User: The target is an actinomycete protein, the mycothiol-dependent maleylpyruvate isomerase metal-binding domain-containing protein, and the binder is a nanobody.

Target: MTPELTRLAAELTTVIDDVAAAFGGPADPTLSGELDCDPTTPGHLLCWQYGVRVDHPAAPETTLTTLLPALRRDGWESHDRSTPREQITRFTRDGADFTIHIAGPVTIIGSTRPVPA

Starting design: QVQLQESGGGLVQAGGSLRVSCAASGRTESILVMAWFRQAPGKEREFLAAMNINERTYYGDSVRGRFTISRDYAKNSVDLQLDGLRPEDTAVYYCAALKEDYLQFYPSTVDYWGQGTQVTVSS

Modelled complex:
Amino acid sequence: MTPELTRLAAELTTVIDDVAAAFGGPADPTLSGELDCDPTTPGHLLCWQYGVRVDHPAAPETTLTTLLPALRRDGWESHDRSTPREQITRFTRDGADFTIHIAGPVTIIGSTRPVPA
Amino acid sequence: QVQLQESGGGLVQAGGSLRVSCAASGRTESILVMAWFRQAPGKEREFLAAMNINERTYYGDSVRGRFTISRDYAKNSVDLQLDGLRPEDTAVYYCAALKEDYLQFYPSTVDYWGQGTQVTVSS
Repeated sequence: MTPELTRLAAELTTVIDDVAAAFGGPADPTLSGELDCDPTTPGHLLCWQYGVRVDHPAAPETTLTTLLPALRRDGWESHDRSTPREQITRFTRDGADFTIHIAGPVTIIGSTRPVPA
Repeated sequence: QVQLQESGGGLVQAGGSLRVSCAASGRTESILVMAWFRQAPGKEREFLAAMNINERTYYGDSVRGRFTISRDYAKNSVDLQLDGLRPEDTAVYYCAALKEDYLQFYPSTVDYWGQGTQVTVSS
């Protein structure tokens, strides 16, 4: 990975781990890795993806409500993607993103902003 | 239990385009990845594309640049836009759902399959 992508990956990982800690219980890593940000032109723009799961979150809907103003203060915009069966909130900031999925367990998956390969 | 239903298949001329769609119903909150595979006669199911809950996309090498996966959260559906179709793309196209997002897209990793929709590309 380039130095820029490495720095962005460390930043994203810190954000996601801090969000996961707010849900309580141990967070288990589920994925990490480099990917093409633009799948129609592979090899040009790279992102880093990171994800964790909290199997037994404490009060996850209340926790999300508490997190929203803190994340907004840190520059994240929130976008509701929920269905009747699951709460899905996507957060974006400067081309980076992550999603909090609450459906019993909490899953948090995000990606860095794109950088040139 | 999750049910997946494909639609949008049909007959198209070489060089043409088609959109196939997959609707999910049942206990869909367990799904972290929606994917498309295809199976031509006499061949094994081949991975085409996937999208995870964070809207990140992955493509098989044979279709990269020609096929585009997208998701409609309101319909809880996933679509595959098929562009630049060739007779070799003739196959049954299957929607698939995975409960885990370990970035492994083989038929053995799929938790739920749809019934398939036929795409036929004529020369």

How does the nanobody sit?

Advisor: Its CDR2 lies against the target's strands. Numbering each chain sequentially, binder N54 hydrogen-bonds to target R90, D97 and T99, while binder E55 forms salt bridges with target R81 and R90. In CDR1, E29 pairs with target loop residue R85, and in CDR3, E100 pairs with target R53. All structures and binding effects here are computed and would need confirming by experiment.

User: Should G26Y/R27N/I53F be considered a downgrade from the start?

Advisor: Yes, a large predicted downgrade, with no reliable pose. Originally, the binder's G26 backbone hydrogen-bonds to target R85, its R27 puts a like charge near that arginine, and its I53 rests against target H101 and I109. The new aromatic rings may crowd these sites, though no single replacement can be blamed.

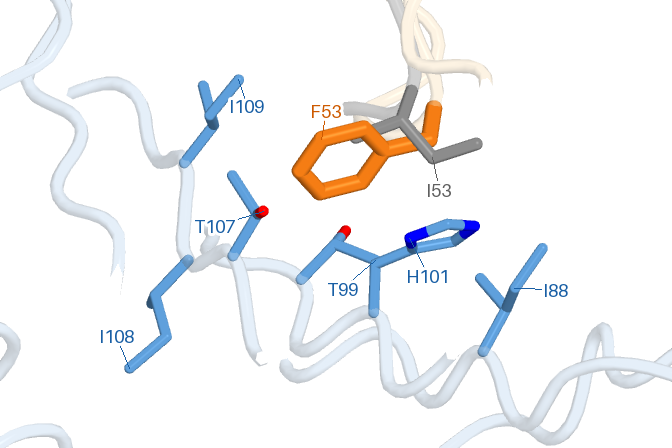
I53F beside target H101 and I109, with the old side chain gray, the new one orange and target residues blue. These views use one predicted model apiece and draw its polar contacts as dashes; the text goes by what most predictions agree on, which may be fewer bonds.

User: Is binding lost with G26A/L32F/T57V?

Advisor: Yes, predicted binding declines sharply, and the mutant cannot be placed with confidence. Binder L32 only grazes target H101 and T107, as binder T57 does target P39. Phenylalanine may not fit, or alanine may restrict the backbone that reaches target R85.

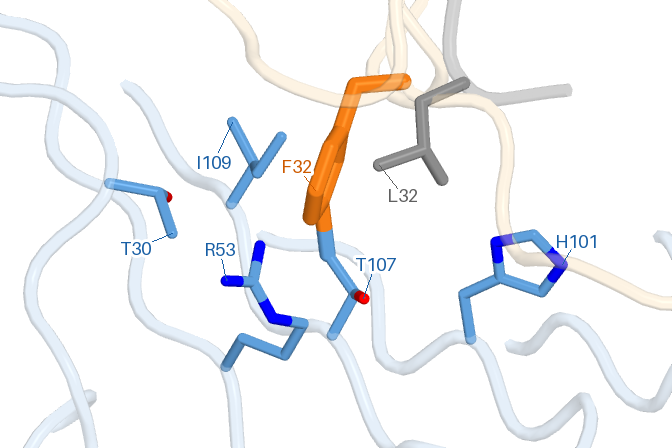
L32F near target H101, T107 and I109.

User: Does R56K bind more tightly than the starting design?

Advisor: No, it is predicted to bind far less tightly, with no settled pose. Binder R56 lies against target L35 and hydrogen-bonds to target S111. Lysine keeps the charge, so the site probably depends on arginine's reach and its flat group of hydrogen-bond donors.

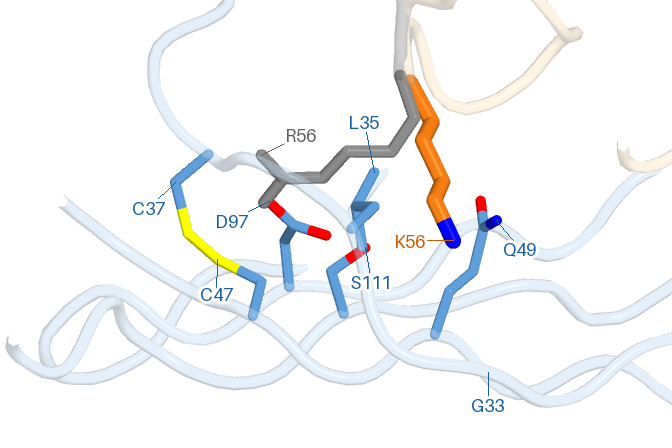
R56K laid onto the earlier pose, near target L35, D97 and S111.

User: Does L98A still hold onto the target as well as before?

Advisor: Yes, and even better in the prediction. Neither leucine nor alanine here touches the target steadily, but binder L103 gains packing against target G33. The smaller side chain may let CDR3 settle differently. The L98A mutant becomes the working design.

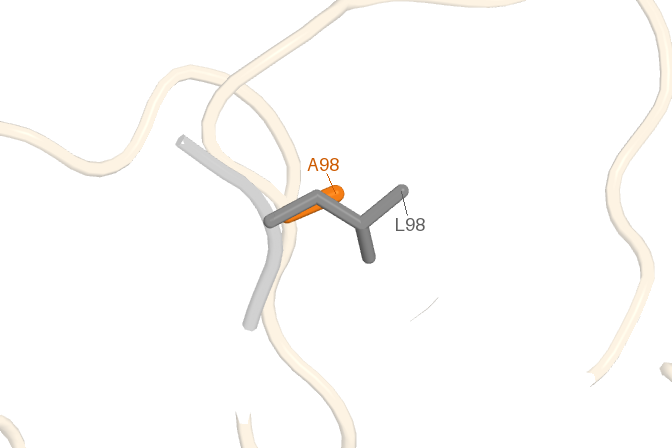
L98A, with no target residue close enough to draw.

User: Is E29I/E55D/D101I a step down from the working design?

Advisor: Yes, a big predicted step down, leaving the pose uncertain. Isoleucine cannot reproduce binder E29's salt bridge to target R85, and aspartate may be too short for binder E55's bridges to target R81 and R90. Binder D101, which lies against target L31, changes too, so the causes are entangled.

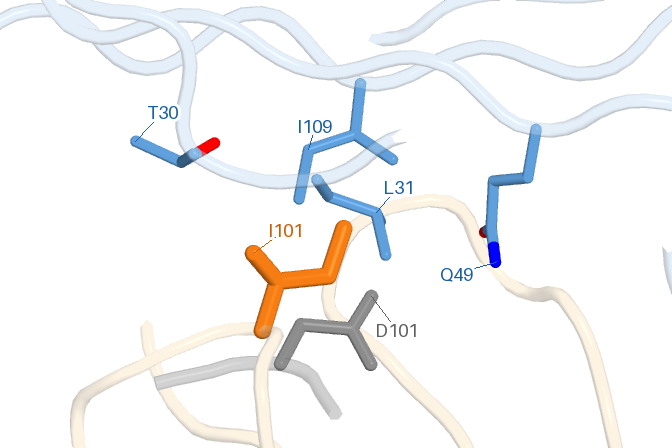
D101I laid onto the earlier pose, near target L31 and I109.

User: Does D101S/T109D cost any binding?

Advisor: Yes, computed binding falls steeply, and no dependable pose emerges. Binder D101 touches target L31, whereas binder T109 has no lasting target contact. Either replacement might disturb the shape of CDR3.

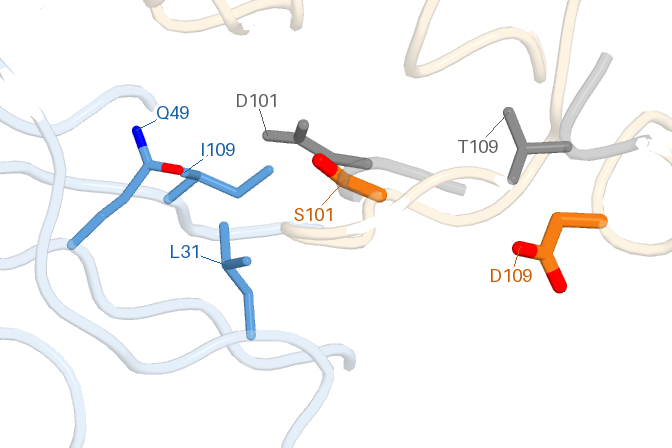
D101S/T109D, with target L31, Q49 and I109.

User: Does D101S alone bind more tightly than the working design?

Advisor: No, far less tightly by prediction, again without a trustworthy pose. Serine is therefore enough to do the damage in this background. It may weaken the contact with target L31 or remove a charge that the loop needs.

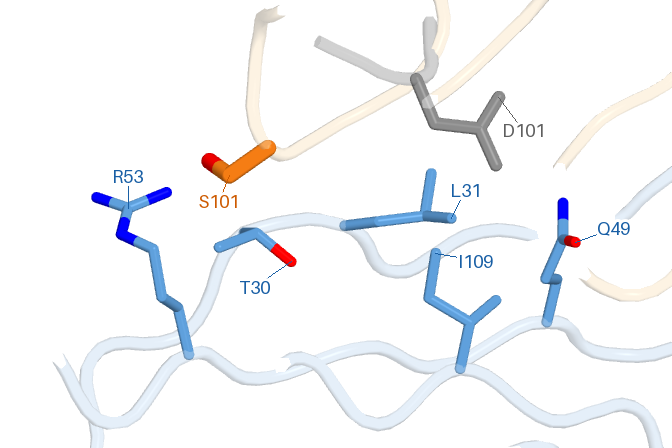
D101S laid onto the earlier pose, near target L31, R53 and I109.

User: Does G26T/L103K hold on as well as before?

Advisor: No, it is expected to hold on less well. Binder T26 only brushes target R85, where glycine makes a backbone hydrogen bond, and binder E29 loses its salt bridge and its packing on target R85 and E86. Binder L103 nestles against target L31 and G33, but lysine merely skims target S32, G33 and Q49. A charge probably suits that nonpolar patch poorly, though either replacement could be responsible.

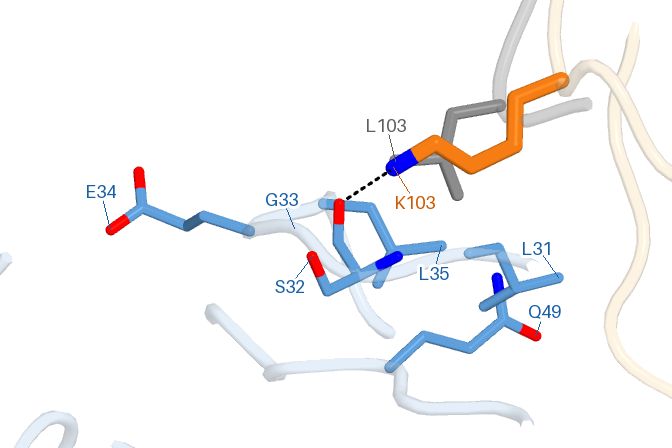
L103K beside target L31, S32, G33 and Q49.

User: Would R27N/T28W/E29R count as a downgrade?

Advisor: Yes, a severe one in the prediction, with no clear placement. R27N removes a positive charge near target R85, but E29R puts another where the salt bridge was, plausibly causing repulsion. Tryptophan also adds bulk where binder T28 just reaches target R85 and E86.

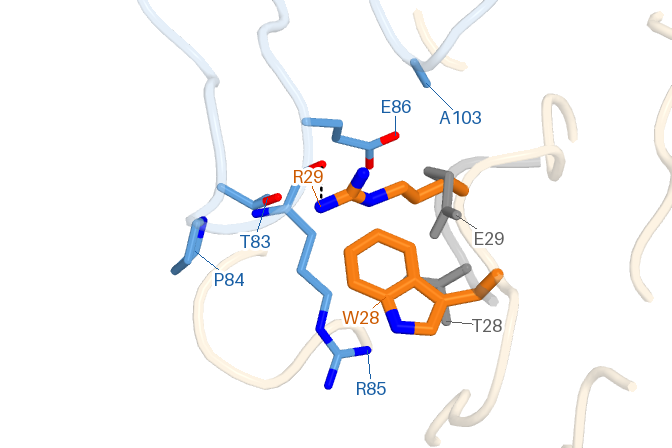
T28W/E29R near target R85, E86 and A103.

User: Is binding lost with V110L?

Advisor: Yes, modelled binding drops greatly, and the pose becomes unreliable. Binder V110 has no steady contact with the target, so the contacts do not explain this.

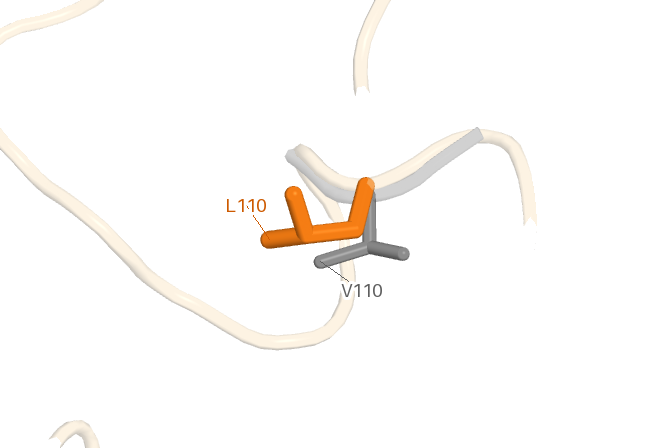
V110L laid onto the earlier pose, with no target residue near enough to draw.

User: Does R56M/D101G bind more tightly?

Advisor: No, it is computed to bind much less tightly and has no convincing pose. In the working design, binder R56 forms a salt bridge with target D97 besides contacting target L35 and S111. Methionine could supply packing but neither polar interaction. Glycine removes the side chain touching target L31 and may loosen CDR3, so both replacements are suspects.

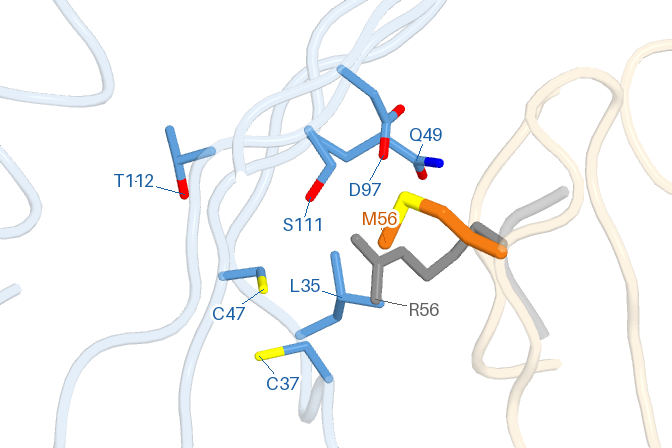
R56M among target L35, D97 and S111.

User: Does I53V/E55D keep its grip?

Advisor: No, its predicted grip is far weaker. Binder I53 packs against target I88 and H101, and binder E55 bridges target R81 and R90, but neither shorter residue keeps a steady contact. The pose shifts, and binder G26 and E29 lose their bonds to target R85. Both replacements preserve the chemistry, which suggests that length matters at one or both positions.

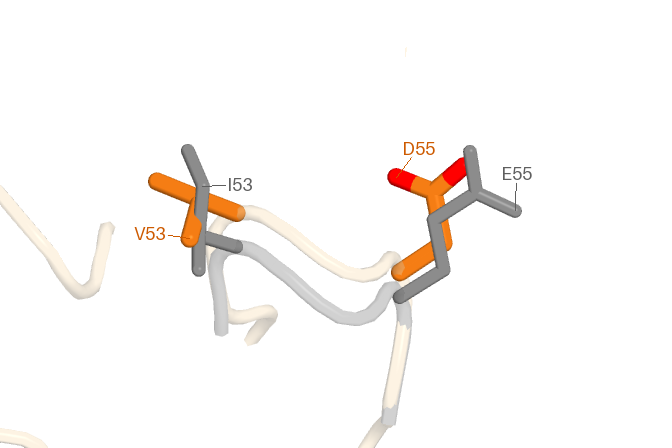
I53V/E55D with the old binder laid onto the new pose and no target residue close enough to draw.

User: Should N52D/N54S/D101W be seen as a downgrade?

Advisor: Yes, a large predicted one. Binder D52 lacks asparagine's hydrogen bond to target Q49, and binder S54 reduces a whole network to hydrogen bonding with target T99. Binder E55 loses target R90, and binder R56 comes off target L35. Tryptophan packs against target L31 and I109, and binder I53 and E55 gain contacts with target R81, but these apparently fail to compensate.

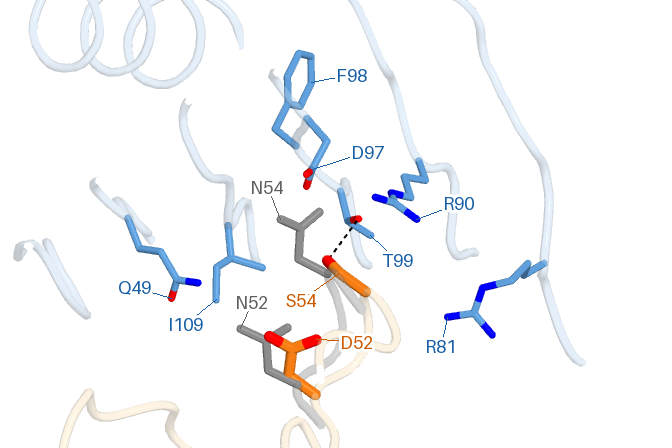
N52D/N54S near target Q49, R90, D97 and T99.

User: Is binding lost with D101S/Q104E?

Advisor: No, predicted binding is gained, and both replacements join the working design. The contacts do not explain it: binder S101 only grazes target T30, L31 and I109, binder position 104 has no steady contact before or after, and binder N52 loses its bond to target Q49. Since D101S alone fares badly in the same background, Q104E makes the difference here, perhaps by restoring the loop's negative charge.

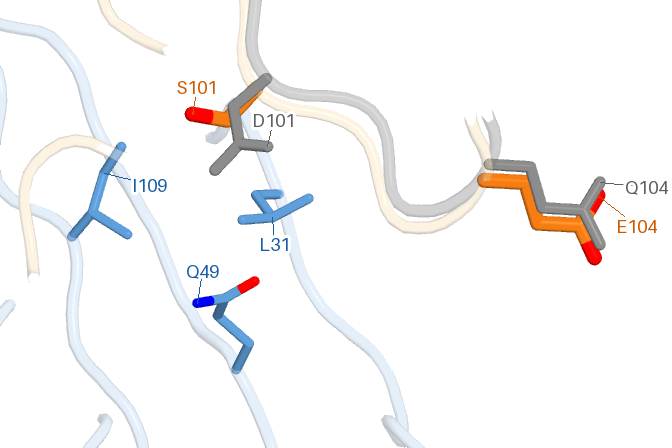
D101S/Q104E, with target L31, Q49 and I109.

User: Does V33A/P107E/V110L bind more tightly than that design?

Advisor: Yes, more tightly by prediction, and all three carry forward. None of these positions contacts the target steadily, before or after. Binder N52 regains its bond to target Q49, while binder R56 loses its bridge to target D97, suggesting an indirect adjustment. V110L is harmful alone in the earlier background, so its effect seems to depend on the surrounding replacements.

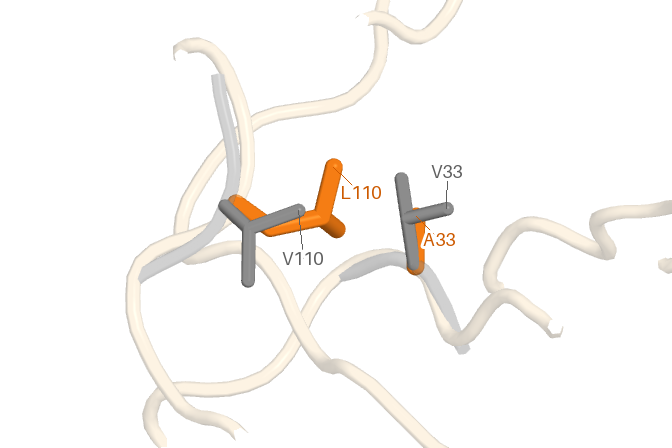
V33A/V110L, with no target residue close enough to draw.

User: Does Y59E/L103I hold on just as well?

Advisor: No, it is modelled to hold on less well. Binder Y59 rests against target P39, which glutamate hardly reaches, while isoleucine retains leucine's packing on target L31 and G33. Binder R56 recovers its bridge to target D97, but binder N54 loses its packing on target F98 and its hydrogen bonds to target T99. Losing the ring against proline is a plausible cause, although it is not isolated.

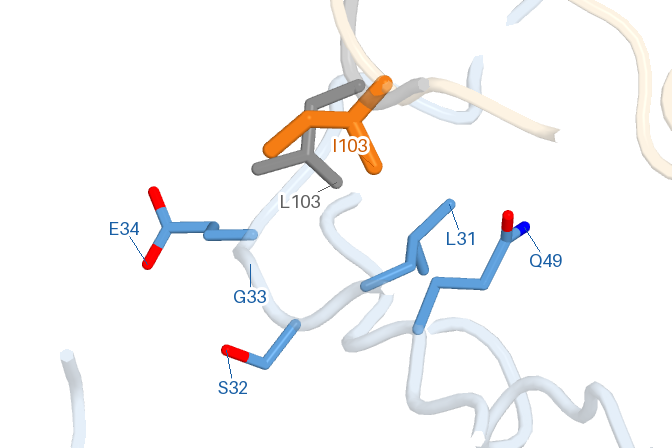
L103I beside target L31 and G33.

User: Is N54L a downgrade?

Advisor: Yes, a major predicted downgrade, with no credible pose. Binder N54 packs against target F98, T99 and I109 while hydrogen-bonding to target D97 and to both the side chain and backbone of target T99. Leucine is similar in size but has no polar group, so it probably leaves those partners unsatisfied.

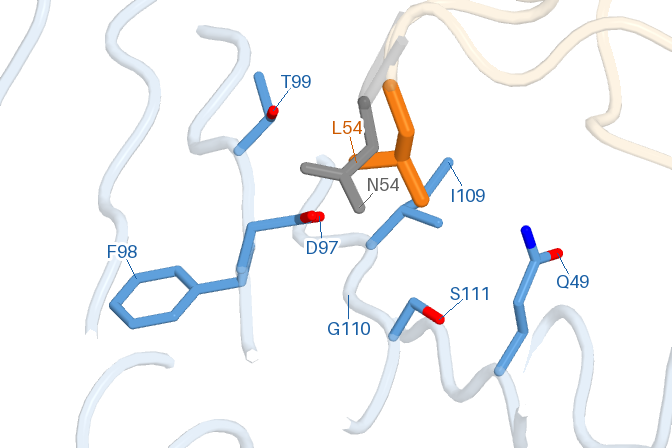
N54L among target D97, F98, T99 and I109.

User: Which design comes out best, and what does this target want?

Advisor: The best carries V33A/L98A/D101S/Q104E/P107E/V110L. It is predicted to bind far better than the start, with a confidently modelled interface.

Final design: QVQLQESGGGLVQAGGSLRVSCAASGRTESILAMAWFRQAPGKEREFLAAMNINERTYYGDSVRGRFTISRDYAKNSVDLQLDGLRPEDTAVYYCAAAKESYLEFYESTLDYWGQGTQVTVSS

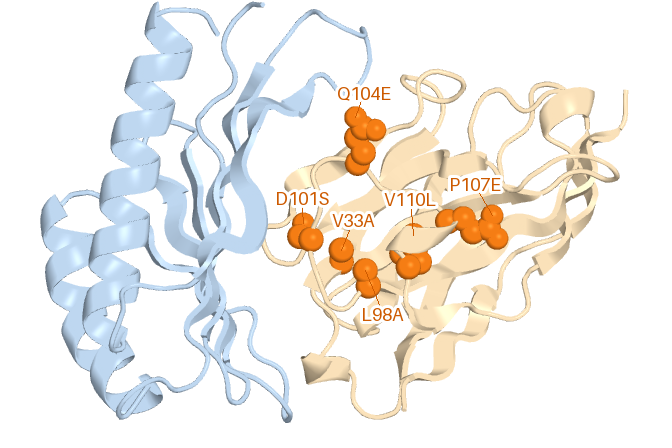
The whole final complex, with the target pale blue, the binder pale orange and side chains that differ from the start as orange spheres.

The predictions favor preserving CDR2's fit to the target's strands. The clearest cases, from single replacements, are binder N54 for hydrogen bonds to target D97 and T99, and binder R56 for target L35 and S111. Leucine at the first and even lysine at the second are best avoided.

Combined mutants give less direct support for the binder's E55 reaching target R81 and R90, its G26 and acidic E29 engaging target R85, and its N52 bonding to target Q49. They also favor nonpolar packing, with binder I53 on target H101, binder Y59 on target P39, and binder L103 on target L31 and G33. In the final model, binder E100 still pairs with target R53, and framework R64 and Y73 engage target D36 and R81 respectively, though no mutant tests them.

The predictions disfavor combinations that shorten CDR2's contacting side chains, add bulk or positive charge near target R85, or put charges on the packing sites. The gains come mostly from positions without steady target contact, chiefly in CDR3, and they favor keeping those replacements together, because D101S and V110L each fare badly alone.